# Side-chain preferences at a nanobody interface with a LytR/AlgR response regulator

The target is a DNA-binding response regulator of the LytR/AlgR family from an unclassified Paenibacillus, possibly represented here by a single domain. The binder is a 126-residue nanobody.

Target sequence: MGESERIVFPVLRKDGHSFSVDYVALEDIEFFEFIDNRVWAFTPNGKFQMLHTITDYAHLDGFAQTDRPFVVNQSRVVAFDPTWSQVLFKNKSRANVSGNLAKMLRSWLNHLPKV

Starting nanobody: QVQLVESGGGSVQAGGSLRLSCAASGNFLGVFWRGWFRQAPGKEREGVAALNAVDGTTYYADSVKGRFTVSLDNAKNTVYLQMNSLKPEDTALYYCAASKGLDLSDPLSPSEYVYWGQGTQVTVSA

The predicted pose of the binder on its target:
């Protein structure tokens, strides 16, 4: 039984002309975003290129896909901006919520502070 | 943690109808897919019907098209499988399932689904 379960993900780190695998903890990730054919995990300390698809990360407990390119960590969202349809994180980063998914996520979004 | 509980199974004569229910509870954030699967003794679990809750799109196995209808009651967080014109070949343990994310490669594949109920038995006698 023991300790809190710490989930980590392999990420790519570029070392000159080669790549190595590093690890990012699940609890540090605010959201995943698909940009220019790559998936990135955004954390307060930077962004990291991930090894799997946005669809794979949408399956994580505590995460929800809010738009085709965005999968957000529910526990890290601090507010919702209804004007731009975005969720906000403590470090002021933002992730889009599509109109169709806002309907599906309405109960959660309604309980978030608004900006 | 999504919990799924099936009900409505039972025994019926061929040509009859049954309506299965799958009530869901727990954290549904990002759960956009609901599906029905079945497994007969000695066979692999197979997809029966699936529904995308975001746009209402439905999918059916060829063997049940025109006879089975999947639907969702958002207020009760319950998905239904209406089974009409039942055949002995429909005899199986029926499972409901749910999955997160917007897109599945194959909505009728068991491997696409992360949450599962315990199953409800459907028996169709000749």
């Amino acid at each position: 039984m023991g300790e809190s379960e710490r989930i980590v993900f392999p990420v790519l780190r570029k070392d000159g002309h080669s790549f190595s695998v590093d690890y990012v903890a699940l609890e540090d990730i605010e959201f995943f975003e698909f940009i220019d054919n790559r998936v990135w995990a955004f954390t307060p300390n930077g962004k990291f290129q991930m090894l799997h698809t946005i669809t794979d990360y949408a399956h994580l407990d505590g995460f929800a896909q809010t738009d085709r390119p965005f999968v957000v960590n529910q526990s890290r969202v601090v507010a919702f901006d209804p004007t731009w349809s975005q969720v906000l994180f403590k470090n002021k980063s933002r992730a889009n919520v599509s109109g169709n998914l806002a309907k599906m996520l309405r109960s959660w979004l309604n309980h978030l502070p608004k900006v | 943690q999504v919990q799924l509980v099936e009900s409505g199974g039972g025994s019926v004569q061929a040509g009859g109808s049954l309506r299965l229910s799958c009530a869901a509870s727990g954290n549904f954030l990002g759960v956009f897919w609901r599906g029905w699967f079945r497994q007969a003794p000695g066979k692999e679990r197979e997809g029966v019907a699936a529904l995308n809750a975001v746009d209402g799109t439905t999918y059916y196995a060829d063997s049940v098209k025109g006879r089975f209808t999947v639907s969702l009651d958002n207020a009760k967080n319950t998905v239904y499988l209406q089974m009409n014109s039942l055949k002995p070949e429909d005899t199986a343990l029926y499972y409901c399932a749910a999955s997160k994310g917007l897109d599945l490669s194959d909505p009728l594949s068991p491997s696409e689904y992360v949450y599962w109920g315990q199953g409800t038995q459907v028996t169709v006698s000749a």

Numbering runs sequentially along each chain rather than by an antibody scheme. The target site comprises helical residues T55, A58, H59, Q74, N100, L101, M104, L105 and W108, strand residues F63 to Q65, and loop residues L60 to G62 and R68.

In the starting design, the nanobody's CDR1 and CDR2 loops cover the hydrophobic side chains between target L101 and W108, while CDR3 reaches target H59, Q65 and R68. All structures and mutational effects described here are computational predictions, not measurements.

## A53M

The CDR2 mutation A53M ranks about the same as the starting design, which remains the running best. Alanine and methionine both rest against target M104, and the longer side chain finds no additional partner.

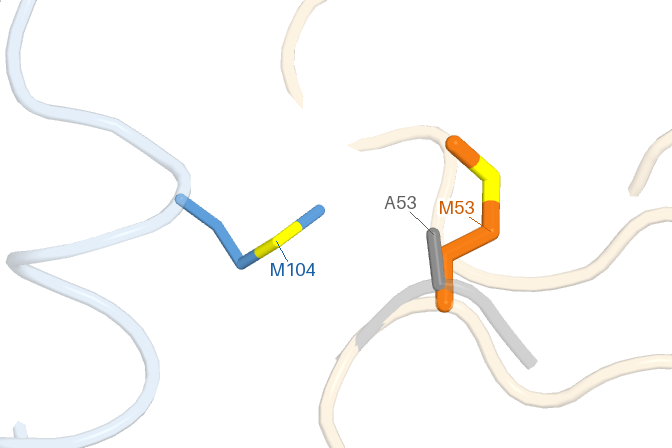
A53M beside target M104, with the old side chain in gray, the new in orange and target residues in blue. Each close-up shows one of several predicted models, with close polar atoms joined by dashes; only those that persist from model to model count as bonds in the text.

## V31I, G101S and D103E

Combining V31I in CDR1 with G101S and D103E in CDR3 gives higher predicted affinity, and all three are carried forward. I31 grazes target M104, where valine had no stable contact. Binder position 101 stays peripheral, and E103 preserves the salt bridge to target R68.

Nearby, binder S99 gains a hydrogen bond to target H59, and binder F32 and K100 gain packing against target Q65 and A58, respectively. Binder L102 loses its backbone hydrogen bond to Q65. The benefit may come from this resettling of the loops, but no single mutation can be credited.

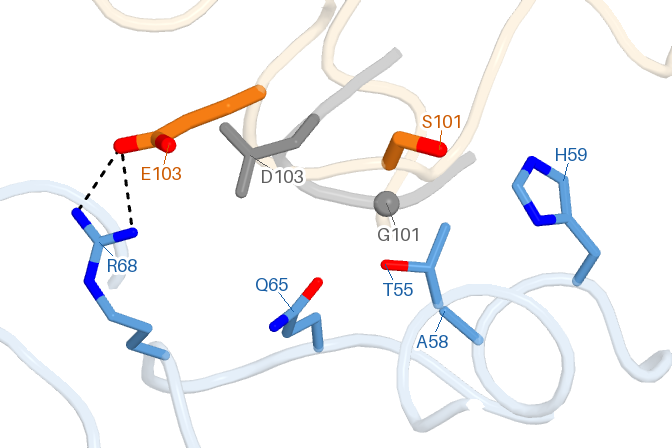
G101S and D103E with target T55, A58, H59, Q65 and R68.

## F32D

F32D in CDR1 ranks far worse than the running best. The phenylalanine lies against target Q65, L101 and M104, whereas the aspartate variant cannot be placed reliably. A short, charged side chain is probably a poor substitute on this largely nonpolar surface.

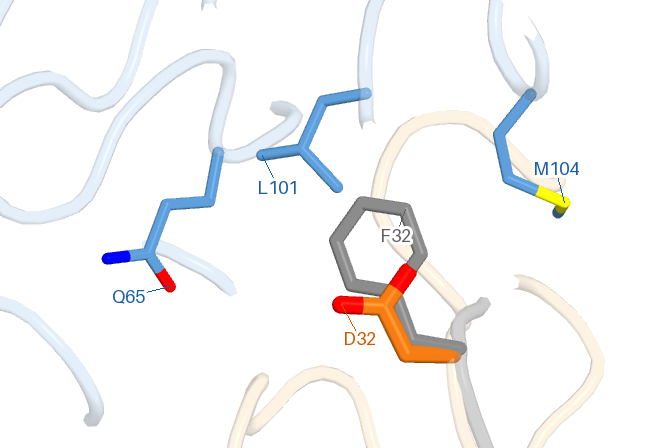
F32D laid onto the earlier design's pose, with target Q65, L101 and M104.

## L102T

The predicted effect of L102T in CDR3 is strongly negative. Leucine spans target Q65, R68 and L101, and with threonine no dependable complex emerges. The shorter, more polar side chain presumably cannot fill the same space.

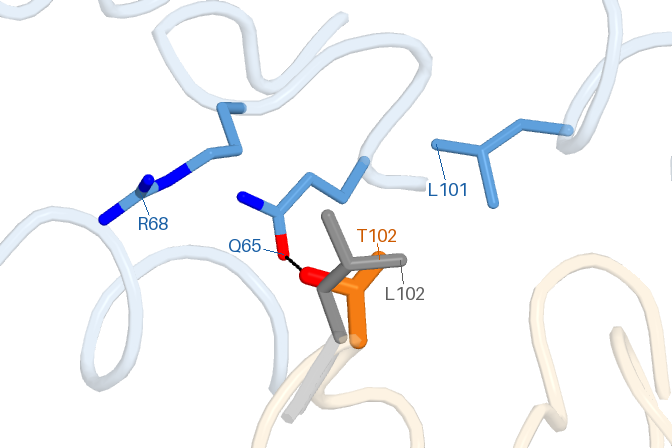
L102T with target Q65, R68 and L101.

## Y115F

Y115F, at the end of CDR3, ranks better and joins the running best. The tyrosine leans on target H59 and hydrogen-bonds to its backbone, while phenylalanine keeps only the packing. The ring thus appears to be the useful part, and the hydroxyl's bond may not repay the cost of leaving water.

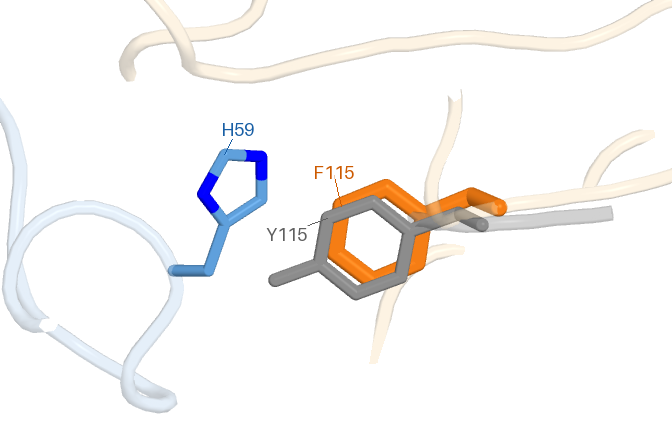
Y115F beside target H59.

## F32V, L102E and E103D

Predicted affinity is much lower with F32V, L102E and E103D together. In the running best, F32 covers target L101 and M104, L102 meets target Q65, R68 and L101, and E103 pairs with R68. The variant has no well-defined binding mode. Shrinking one hydrophobic side chain and charging another is a plausible cause, although the mutations are not separated.

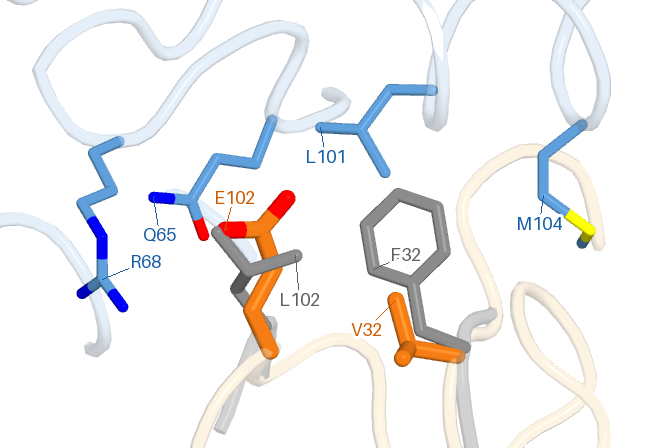
L102E and F32V superimposed on the earlier design's pose, with target Q65, R68, L101 and M104.

## L102M

The L102M variant ranks worse. Methionine retains leucine's contacts with target Q65, R68 and L101, reaches target D67, and restores the backbone hydrogen bond to Q65. These contacts do not explain the decline, though the branched, less flexible leucine may simply fit more snugly.

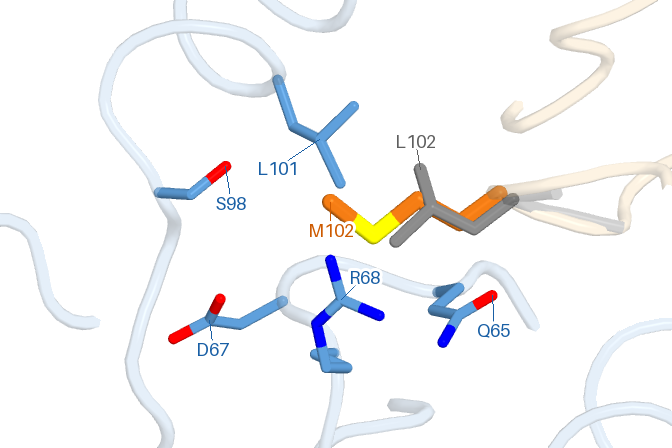
L102M among target Q65, D67, R68, S98 and L101.

## S99R, L102Y and E103T

Together, the CDR3 mutations S99R, L102Y and E103T have a large negative predicted effect. They replace the serine bonded to target H59, the leucine lying across target Q65, R68 and L101, and the acid paired with R68. The resulting placement is uncertain, and either added bulk or lost charge pairing could contribute.

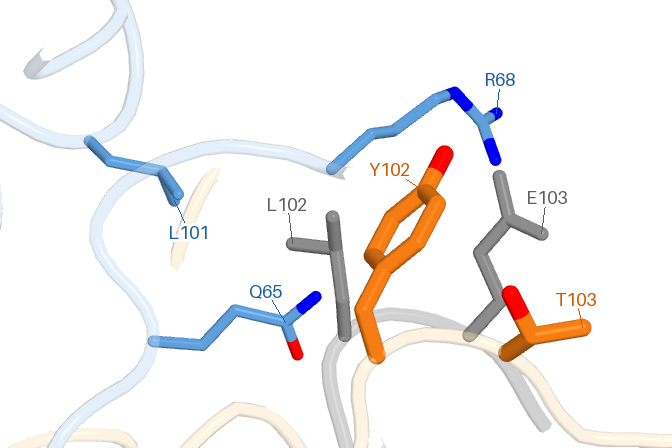
L102Y and E103T laid onto the earlier design's pose, with target Q65, R68 and L101.

## G30S, F32V and S101D

A variant carrying G30S, F32V and S101D ranks far worse and yields no trustworthy complex. Beforehand, G30 only brushes target A64 and L105, and S101 sits lightly by target T55 and H59. Removing the F32 ring from target L101 and M104 is an obvious suspect, but the loss of glycine's flexibility or the new charge may also matter.

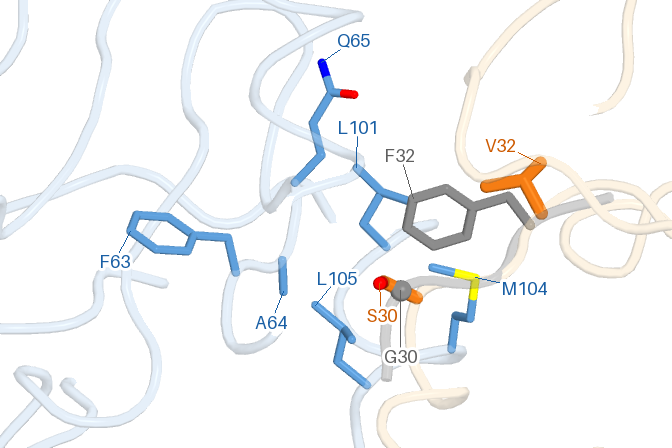
G30S and F32V with target F63, A64, Q65, L101, M104 and L105.

## L29Y

With L29Y in CDR1, predicted affinity is far lower. Leucine nestles among target A64, Q74, L105 and W108, whereas tyrosine keeps only Q74 and W108. The larger ring seems unable to settle into the space next to A64 and L105.

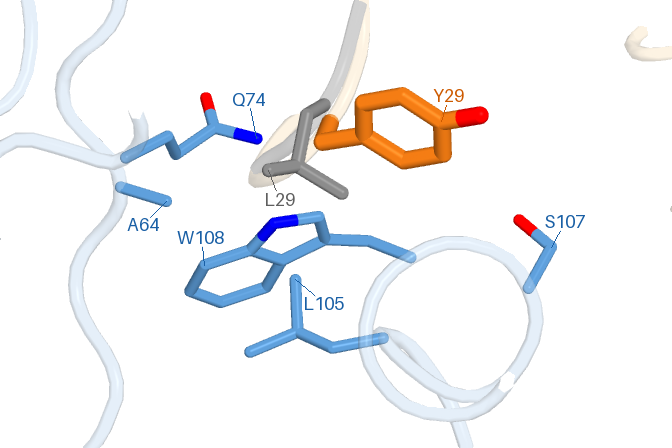
L29Y with target A64, Q74, L105, S107 and W108.

## S101K

S101K in CDR3 has a negative predicted effect. Serine makes glancing contact with target T55 and H59, and lysine with H59 alone, while binder Q1 gains a backbone hydrogen bond to target D61. Such small shifts leave the result unexplained.

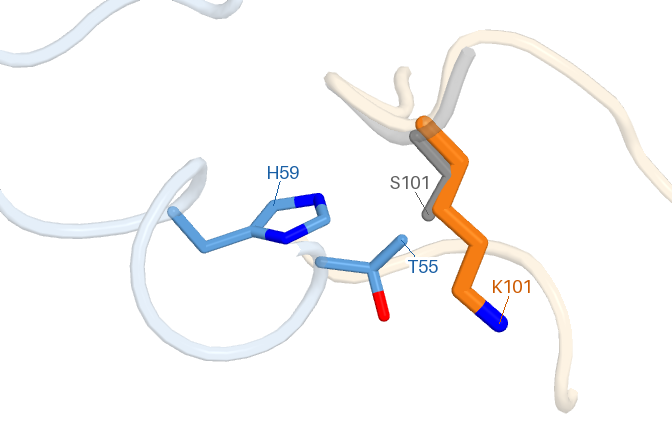
S101K near target T55 and H59.

## N27K

The CDR1 mutation N27K ranks worse than the running best. Asparagine skims target D61, G62 and Q74, but lysine holds no lasting contact, even with the acidic D61. A compact polar side chain may suit this edge of the site better.

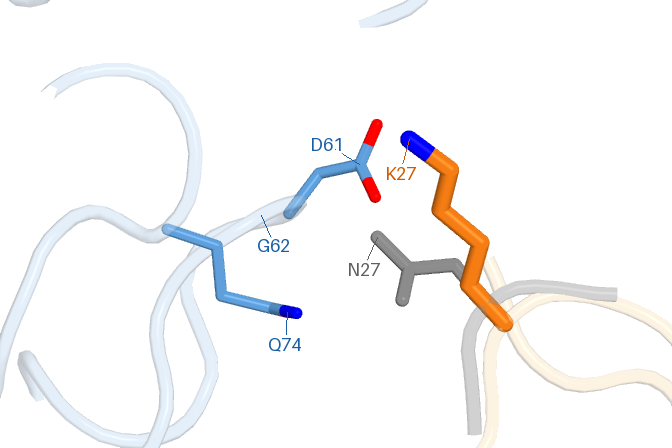
N27K near target D61, G62 and Q74.

## L29G

For L29G, the predicted effect is strongly negative. Leucine's packing against target A64, Q74, L105 and W108 gives way to faint contact with target M104 and L105. Taken with L29Y, this suggests a hollow that needs filling by a side chain of about leucine's size.

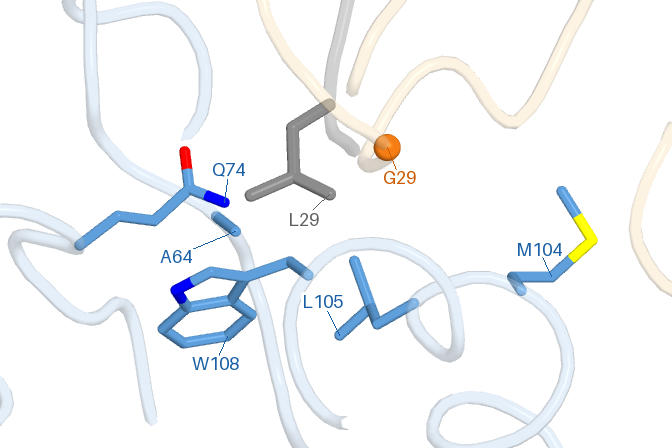
L29G with target A64, Q74, M104, L105 and W108.

## S99K, K100N and L102E

Introducing S99K, K100N and L102E into CDR3 gives much lower predicted affinity. In the running best, S99 hydrogen-bonds to target H59, while K100 lies along target A58 and H59 and bonds to H59 and the backbone of target F63. L102E also puts a charge where leucine meets target L101. The variant cannot be positioned with confidence, and each mutation's share is unknown.

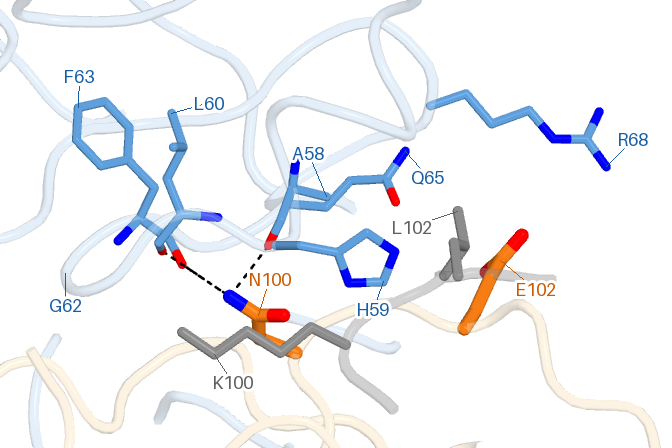
K100N and L102E with target A58, H59, L60, G62, F63, Q65 and R68.

## V54Y, S101T and L102K

The combination of V54Y, S101T and L102K ranks far worse. V54 in CDR2 ordinarily sits against target N100, L101 and M104, and S101 is marginal to the interface. No reliable structure shows what their replacements do. The loss of binder L102 could be enough, given its other variants, so little can be concluded about the other two mutations.

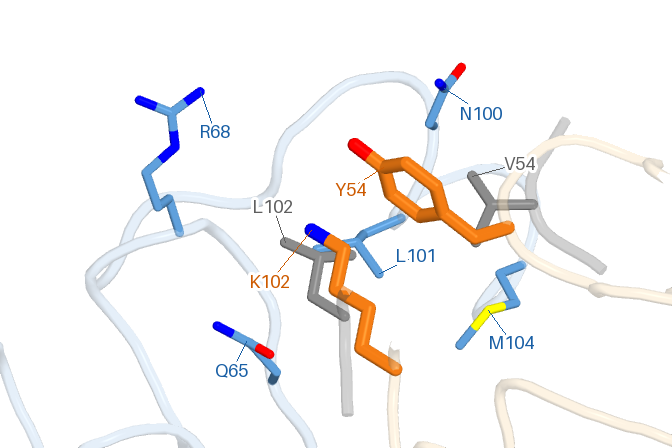
V54Y and L102K with target Q65, R68, N100, L101 and M104.

## L102R

On its own, L102R gives far lower predicted affinity and leaves the binding geometry unresolved. Arginine would bring a positive charge into leucine's place among target Q65, R68 and L101, probably repelling R68 and spoiling the nonpolar contact.

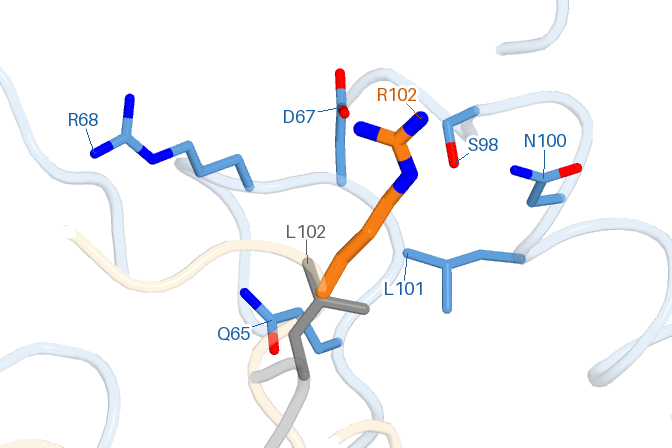
L102R among target Q65, D67, R68, S98, N100 and L101.

## A53W

A53W in CDR2 ranks worse. Tryptophan, like alanine, contacts only target M104, so the contacts offer no clear cause. Since methionine was neutral in the starting design, the position may accept a flexible chain more readily than a bulky, rigid ring.

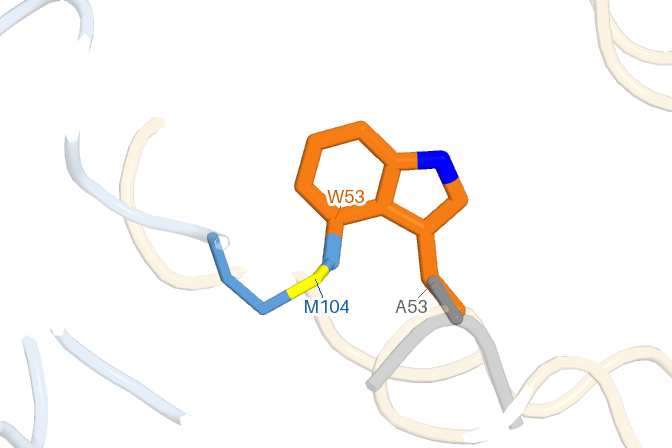
A53W beside target M104.

## F32Y

The predicted effect of F32Y is positive, and this variant becomes the running best. Tyrosine keeps the ring against target L101 and M104, and adds packing on target Q65 and a hydrogen bond to its backbone. Binder Q1 also gains a backbone hydrogen bond to target D61. Unlike aspartate, tyrosine appears to supply a polar group without giving up hydrophobic coverage.

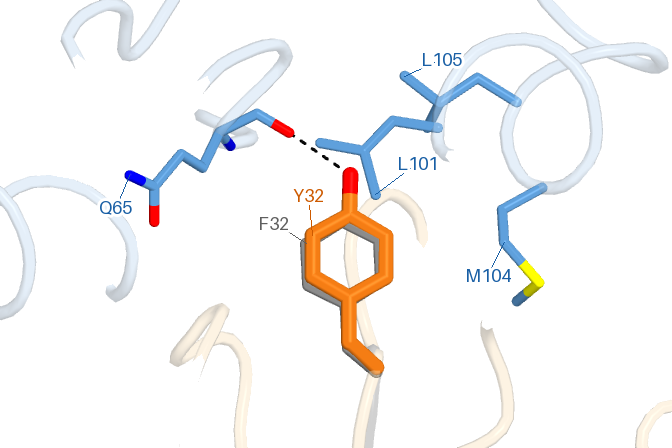
F32Y with target Q65, L101, M104 and L105.

## The design with V31I, F32Y, G101S, D103E and Y115F

The overall best design carries these five mutations. It ranks far better than the starting nanobody, and its interface is predicted with confidence.

Final sequence: QVQLVESGGGSVQAGGSLRLSCAASGNFLGIYWRGWFRQAPGKEREGVAALNAVDGTTYYADSVKGRFTVSLDNAKNTVYLQMNSLKPEDTALYYCAASKSLELSDPLSPSEYVFWGQGTQVTVSA

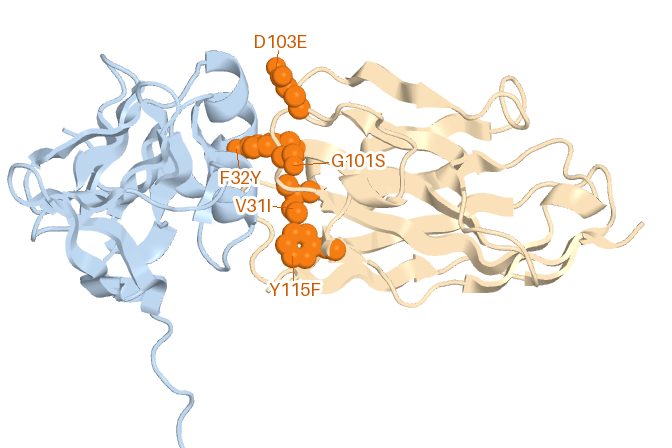
The final complex, with the target in pale blue, the binder in pale orange and side chains that differ from the start as orange spheres.

The predictions favor a binder built on three closely fitted hydrophobic side chains. Leucine at position 29 sits among target A64, Q74, L105 and W108, and leucine at 102 spans target Q65, R68 and L101. An aromatic ring at 32 covers target L101 and M104, preferably as tyrosine, which also bonds to the Q65 backbone.

Around this core, the favored design engages target H59 with binder S99, K100, V114 and F115, and pairs binder E103 with target R68. Among these, only the preference for phenylalanine over tyrosine at 115 is isolated by a single mutation.

The predictions disfavor aspartate at binder position 32, either glycine or tyrosine at 29, and every replacement tried at 102, especially polar or charged ones. At the margins, they favor keeping compact side chains over introducing lysine at binder positions 27 and 101 or tryptophan at 53.